# Designing a minibinder against acyl carrier protein

The binder covers a mostly helical surface of acyl carrier protein from Thermodesulfobacteriota, where nonpolar side chains lie between an aspartate and a serine on one side and several glutamates on the other. The structures and changes in binding described here are predicted, not measured.

Target sequence: MGTLQNIFNNSLDEWVIMENKIKALFADVLQISSDQINDRSTPYTIEAWDSLNHLNLIASFEEEFSIDIDPEEIPLMMVSYLQFKTYILNKLG

Starting binder sequence: SAEERLDALTDFAYQFLKLYREGLASEESLERALEIFEAAAERYDGETREQIRALKEHLEEEARRSQ

A model of the two together, with the target as the first chain:
């Protein structure tokens, strides 16, 4: 129980830390408060989230996390913050 | 879904084109946007692929008019 629970709890802590890191970078690129961002956020609810800033987000995330974002998925990542975050988390796997 | 993905591409293209017409987008950003549409077109076939290529062609035409 303790060893398996500690491994499980550490994985949950890492997931939460990663989600917070994603939100913090997203907020920093867009020059907004992290408090303005939630899973239902979209370019219609976040004025700063336009097509140009979206390309800046992609570049910043590729650099920060050392990942290659599939070009064909980039527009779909702009549908909502949930979809953006989900793609990044899946890439980090 | 394919329809959801096409809608996302269309929204991205329209917004990018608006920003480009306003002089807010660089040539580098345009090249990046064109790469995105070409990659997306290769992912699909049939009518969806042709719709994506039409969006790309529209963006290319607008870039020529702005020069």
């Amino acid at each position: 129980m303790g060893t398996l629970q500690n491994i499980f709890n550490n994985s949950l802590d890492e997931w939460v830390i990663m989600e917070n890191k994603i939100k913090a970078l997203f907020a920093d690129v867009l020059q907004i408060s992290s408090d303005q961002i939630n899973d239902r956020s979209t370019p219609y609810t976040i004025e700063a989230w336009d097509s140009l800033n979206h390309l800046n987000l992609i570049a910043s995330f590729e650099e920060e996390f050392s990942i290659d974002i599939d070009p064909e998925e980039i527009p779909l990542m702009m549908v909502s913050y949930l979809q953006f975050k989900t793609y990044i988390l899946n890439k980090l796997g | 879904s394919a329809e959801e993905r096409l809608d996302a591409l269309t929204d991205f293209a329209y917004q990018f084109l608006k920003l480009y017409r306003e002089g807010l987008a660089s040539e580098e950003s345009l090249e990046r946007a064109l790469e995105i549409f070409e990659a997306a077109a290769e992912r699909y076939d049939g009518e969806t692929r042709e719709q994506i290529r039409a969006l790309k062609e529209h963006l290319e035409e607008e870039a020529r008019r702005s020069q």

The 67-residue binder meets this surface with two helices and the loop between them. Every mutation is in the binder, and each design is built from and compared with the reference, meaning the best design so far.

1. Do tryptophan in place of Ile36 and glutamine in place of Arg43 render the binder less effective at binding the target? Result: Yes, far less effective in the prediction. In helix 2, Ile36 rests against target Ile74 and Pro75, while Arg43 forms salt bridges with target Glu72 and Glu73. The variant cannot be placed reliably on the target. Crowding by the large ring or loss of positive charge could be responsible.

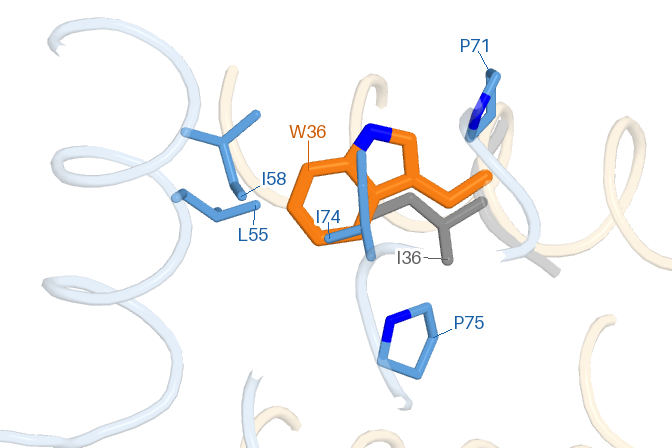
Tryptophan in place of Ile36 near target Ile74 and Pro75, with the old side chain gray, the new one orange and target residues blue. In every panel, a dashed line is a polar contact in that particular model; the description keeps to bonds found in a majority of the models.

2. How should the variant with methionine in place of Ala8 and arginine in place of Ala40 be ranked against the reference? Result: Far below it in predicted binding. Ala8 in helix 1 touches target Pro75 and Leu76, and Ala40 in helix 2 touches target Glu72. No dependable bound arrangement emerges, perhaps because one or both sites lack room for a long side chain.

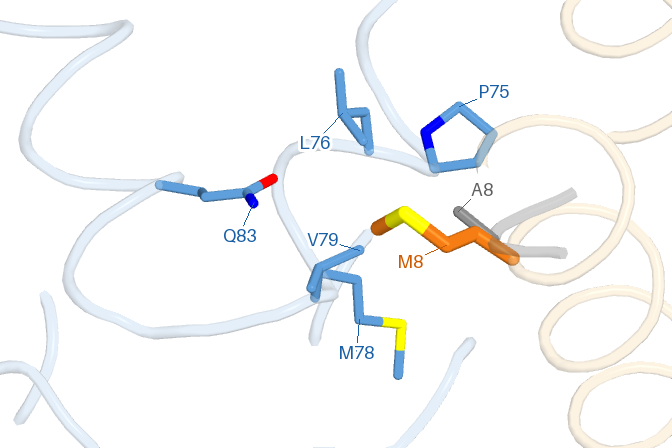
Methionine in place of Ala8, overlaid on the earlier pose near target Pro75 and Leu76.

3. Does leucine in place of Ala8 represent an improvement in binding? Result: No, a predicted regression. Leucine keeps the contact with target Leu76 and reaches target Val79, but loses target Pro75. A small side chain may let helix 1 sit closer to the proline.

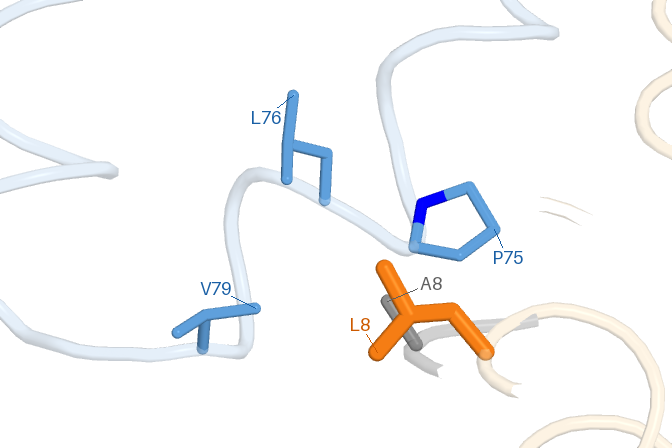
Leucine in place of Ala8, with target Pro75, Leu76 and Val79.

4. Does glutamine in place of Arg32 render the binder less effective? Result: Yes, it is predicted to be far less effective. Arg32 in helix 2 lies against target Leu55 and pairs with target Glu62. With the shorter, neutral glutamine, the binder has no convincing placement, which could reflect lost packing, lost charge or both.

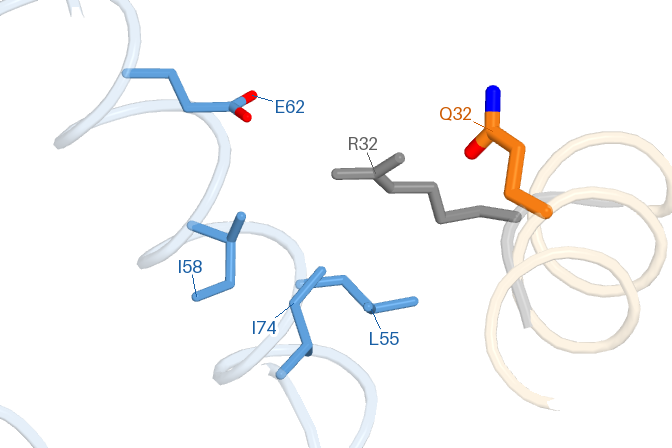
Glutamine in place of Arg32, overlaid on the earlier pose near target Leu55 and Glu62.

5. How should the variant with aspartate in place of Gln15 be ranked? Result: Above the reference in predicted binding, so it becomes the new reference. This helix 1 position keeps its hydrogen bonds to the backbone and side chain of target Ser51 and stops touching target Asp50. Ser51 begins a helix, where exposed backbone NH groups often welcome a carboxylate, which may explain the gain. It comes despite the loss of binder Arg32's salt bridge to target Glu62.

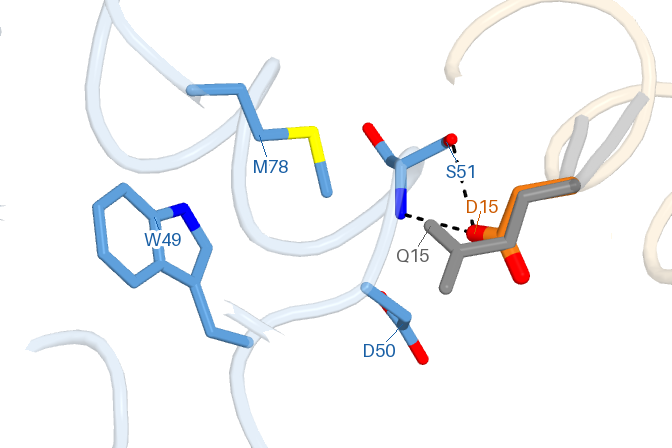
Aspartate in place of Gln15, with target Asp50 and Ser51.

6. Do serine in place of Asp15 and methionine in place of Arg32 represent an improvement? Result: No, a large predicted regression. Asp15 hydrogen-bonds to target Ser51 and Arg32 leans on target Leu55, whereas the variant's position on the target is uncertain. Serine may be a poor substitute for the carboxylate, but the two effects cannot be separated.

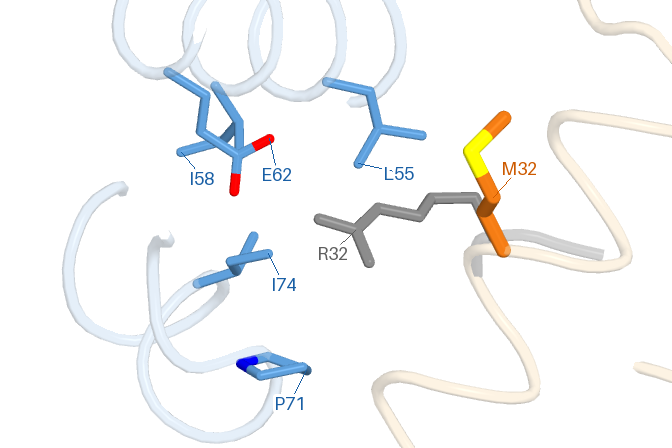
Methionine in place of Arg32, overlaid on the earlier pose near target Leu55 and Glu62.

7. Does histidine in place of Phe12 render the binder less effective? Result: Yes, far less effective as modelled. Phe12 in helix 1 nestles among target Ser51, Leu55, Pro75 and Met78. Histidine yields no reliable complex, suggesting that a smaller, polar ring suits this largely hydrophobic patch poorly.

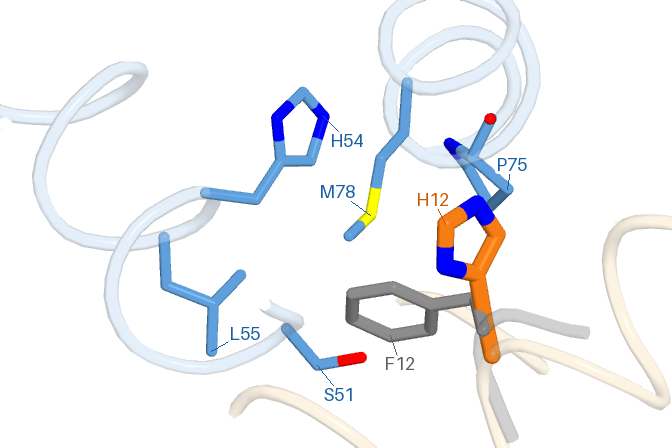
Histidine in place of Phe12, overlaid on the earlier pose near target Leu55, Pro75 and Met78.

8. How should the variant with glycine in place of Ala25 and lysine in place of Arg43 be ranked? Result: Above the reference in computed binding, and both mutations are carried forward. In the loop, glycine only grazes target Leu52, which alanine rested against. Lysine preserves the salt bridge to target Glu72. Binder Arg5 gains a hydrogen bond to that glutamate's backbone, while binder Phe12 and Phe16 lose some contact with target Ser51. These mixed changes do not clearly explain the gain.

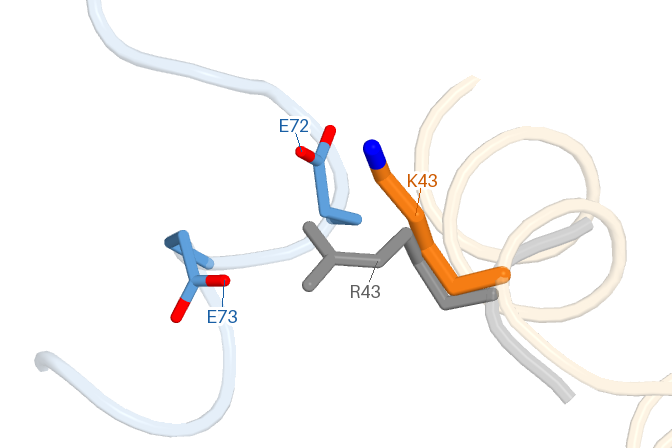
Lysine in place of Arg43, with target Glu72 and Glu73.

9. Do alanine in place of Arg5 and leucine in place of Phe12 represent an improvement? Result: No, a large regression is predicted. Arg5 in helix 1 bonds to the backbone of target Glu72 and pairs with target Glu73, while Phe12 covers target Ser51, Leu55 and Met78. The variant finds no trustworthy placement. Losing either the charge or the aromatic ring could account for this.

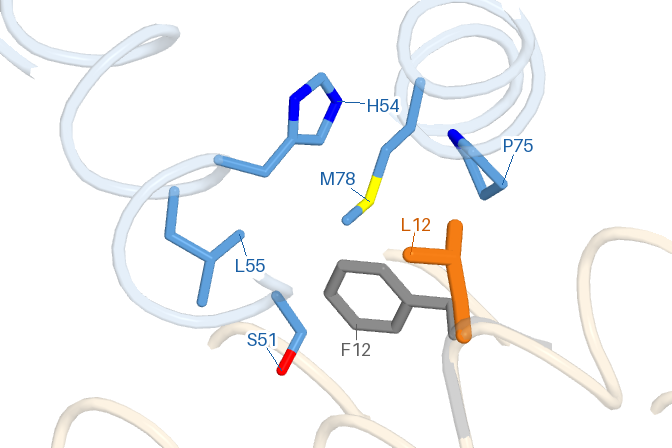
Leucine in place of Phe12, overlaid on the earlier pose near target Ser51, Leu55 and Met78.

10. Do tyrosine in place of Leu9 and phenylalanine in place of Asp11 render the binder less effective? Result: No, more effective in the prediction, and this design becomes the reference. Tyr9 keeps leucine's contact with target Pro75 and adds a hydrogen bond to the backbone of target Glu72. Asp11 had no steady partner, but Phe11 reaches target Pro43, Tyr44 and Met78. Binder Phe12 also gains contacts, while binder Arg5 loses its polar ones. Either helix 1 mutation may supply the benefit.

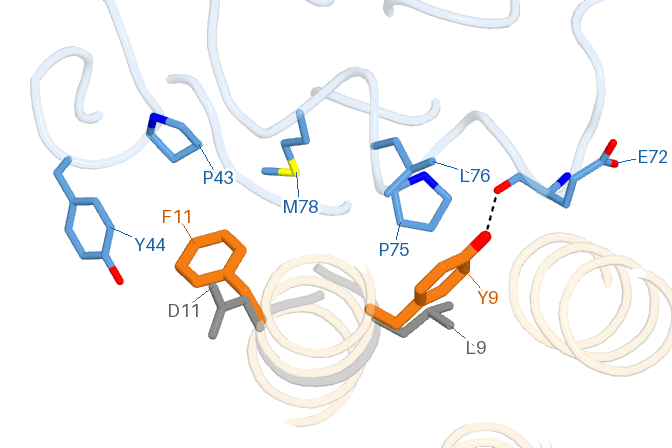
Tyrosine in place of Leu9 and phenylalanine in place of Asp11, with target Pro43, Tyr44, Glu72, Pro75 and Met78.

11. How should the variant with tryptophan in place of Phe16 be ranked? Result: Below the reference in predicted binding. This helix 1 position keeps its backbone hydrogen bond to target Ser51, but now lies against that serine instead of target Leu52 and Leu55. Phenylalanine appears to fit the nonpolar leucine pair better.

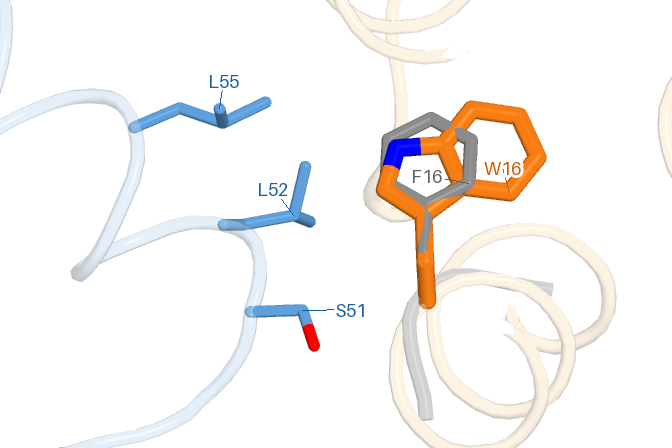
Tryptophan in place of Phe16, with target Ser51, Leu52 and Leu55.

12. Does glutamate in place of Phe11 represent an improvement? Result: No; predicted binding is about the same, and Phe11 stays. Glutamate trades packing against target Pro43, Tyr44 and Met78 for a hydrogen bond to Tyr44, while binder Phe12 picks up target Met78. The site seems to accept either chemistry.

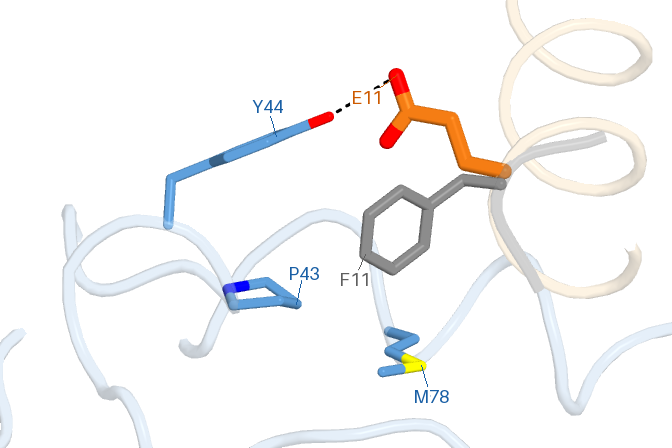
Glutamate in place of Phe11, with target Pro43, Tyr44 and Met78.

13. Does phenylalanine in place of Arg32 render the binder less effective? Result: No; it is modelled as about equally effective, and Arg32 stays. The ring gives up the salt bridge to target Glu62, keeps target Leu55 and adds target Ile74. Nonpolar packing can apparently make up for the charge, something glutamine in design 4 may have been unable to offer.

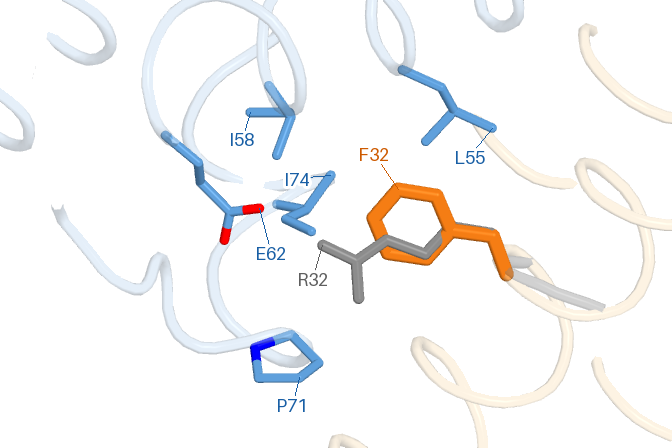
Phenylalanine in place of Arg32, with target Leu55, Glu62 and Ile74.

14. How should the variant with glutamate in place of Phe11 and isoleucine in place of Ala40 be ranked? Result: Below the reference in computed binding. Glu11 again swaps packing for a hydrogen bond to target Tyr44. It made little difference alone, which points to Ile40. Where alanine only brushed target Glu72, isoleucine presses on target Pro71, Glu72 and Pro75, and binder Ile36 loses both prolines. The added bulk may displace a useful neighbor.

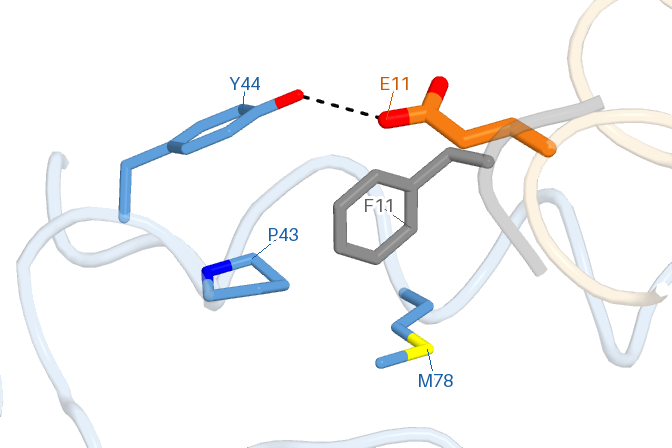
Glutamate in place of Phe11, shown beside target Pro43, Tyr44 and Met78.

15. Do leucine in place of Phe12 and alanine in place of Leu19 represent an improvement? Result: No, a large predicted regression. Leu12 still touches target Ser51 and Pro75 but loses target His54, Leu55 and the backbone hydrogen bond to Ser51. Farther along helix 1, Ala19 keeps target Leu52 but loses target Asp50. Both smaller side chains probably leave the interface less well filled.

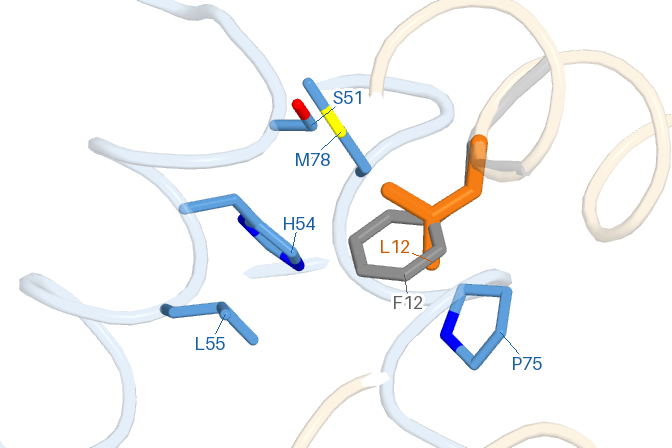
Leucine in place of Phe12, with target Ser51, His54, Leu55 and Pro75.

16. Do tyrosine in place of Phe16 and asparagine in place of Lys43 render the binder less effective? Result: Yes, far less effective in the prediction. Tyr16 touches target Ser51 but loses the hydrogen bond to it and the packing against target Leu52 and Leu55. Neutral Asn43 hardly reaches target Glu72 and lacks lysine's salt bridge to target Glu73. Either loss could matter.

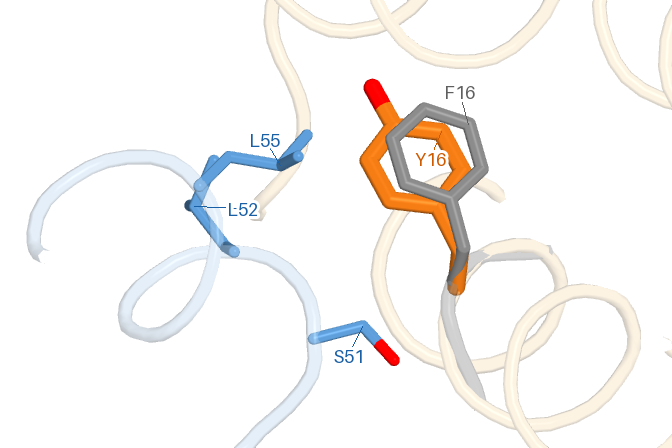
Tyrosine in place of Phe16, with target Ser51, Leu52 and Leu55.

17. How should the variant with asparagine in place of Tyr9 and tyrosine in place of Leu24 be ranked? Result: Far below the reference in predicted binding. Asn9 retains neither the hydrogen bond to target Glu72 nor the contact with target Pro75. In the loop, Leu24 skimmed target Leu52, and Tyr24 has no lasting partner. The binder sits differently, possibly through losing Tyr9, though neither mutation is tested alone.

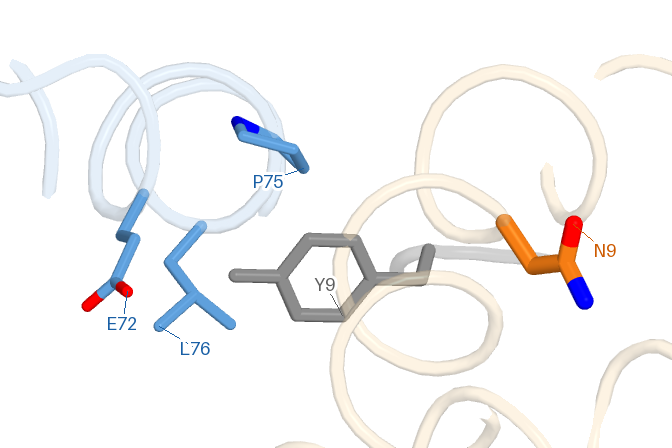
Asparagine in place of Tyr9, with target Glu72, Pro75 and Leu76.

The best overall is design 10, which carries Tyr9, Phe11, Asp15, Gly25 and Lys43. It is predicted to bind far better than the starting binder, and its interface is modelled with confidence.

Final binder sequence: SAEERLDAYTFFAYDFLKLYREGLGSEESLERALEIFEAAAEKYDGETREQIRALKEHLEEEARRSQ

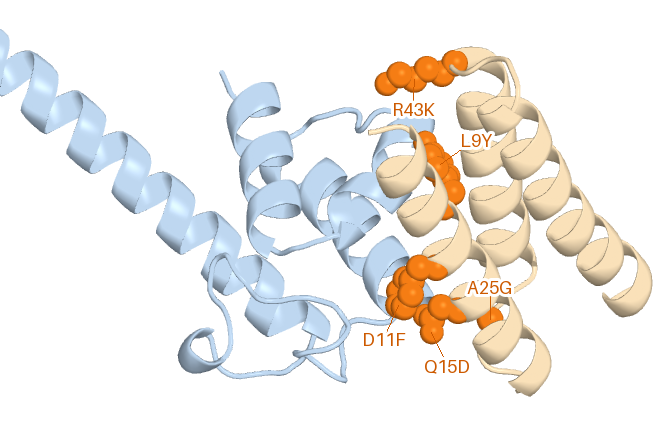
The final complex, with the target pale blue, the binder pale orange and side chains that differ from the start as orange spheres.

The predictions favor a hydrophobic center on binder helix 1, with Phe12 against target His54, Leu55 and Pro75, Phe16 against target Leu52 and Leu55, and Leu19 beside target Leu52. They also favor aspartate at binder position 15, hydrogen-bonded to target Ser51. Binder Tyr9 appears useful against target Glu72 and Pro75, although its effect is never isolated, and position 11 accepts phenylalanine or glutamate.

On binder helix 2, the favored designs keep Ile36 against target Ile74 and Pro75 and a positive charge at position 43 facing target Glu72 and Glu73. Arginine or phenylalanine at position 32 covers target Leu55. The predictions argue against extra bulk at binder positions 8 and 40, histidine at 12, tryptophan at 16 and glutamine at 32. Leucine at 12, tyrosine at 16 and tryptophan at 36 also look unfavorable, though each appears only alongside another mutation.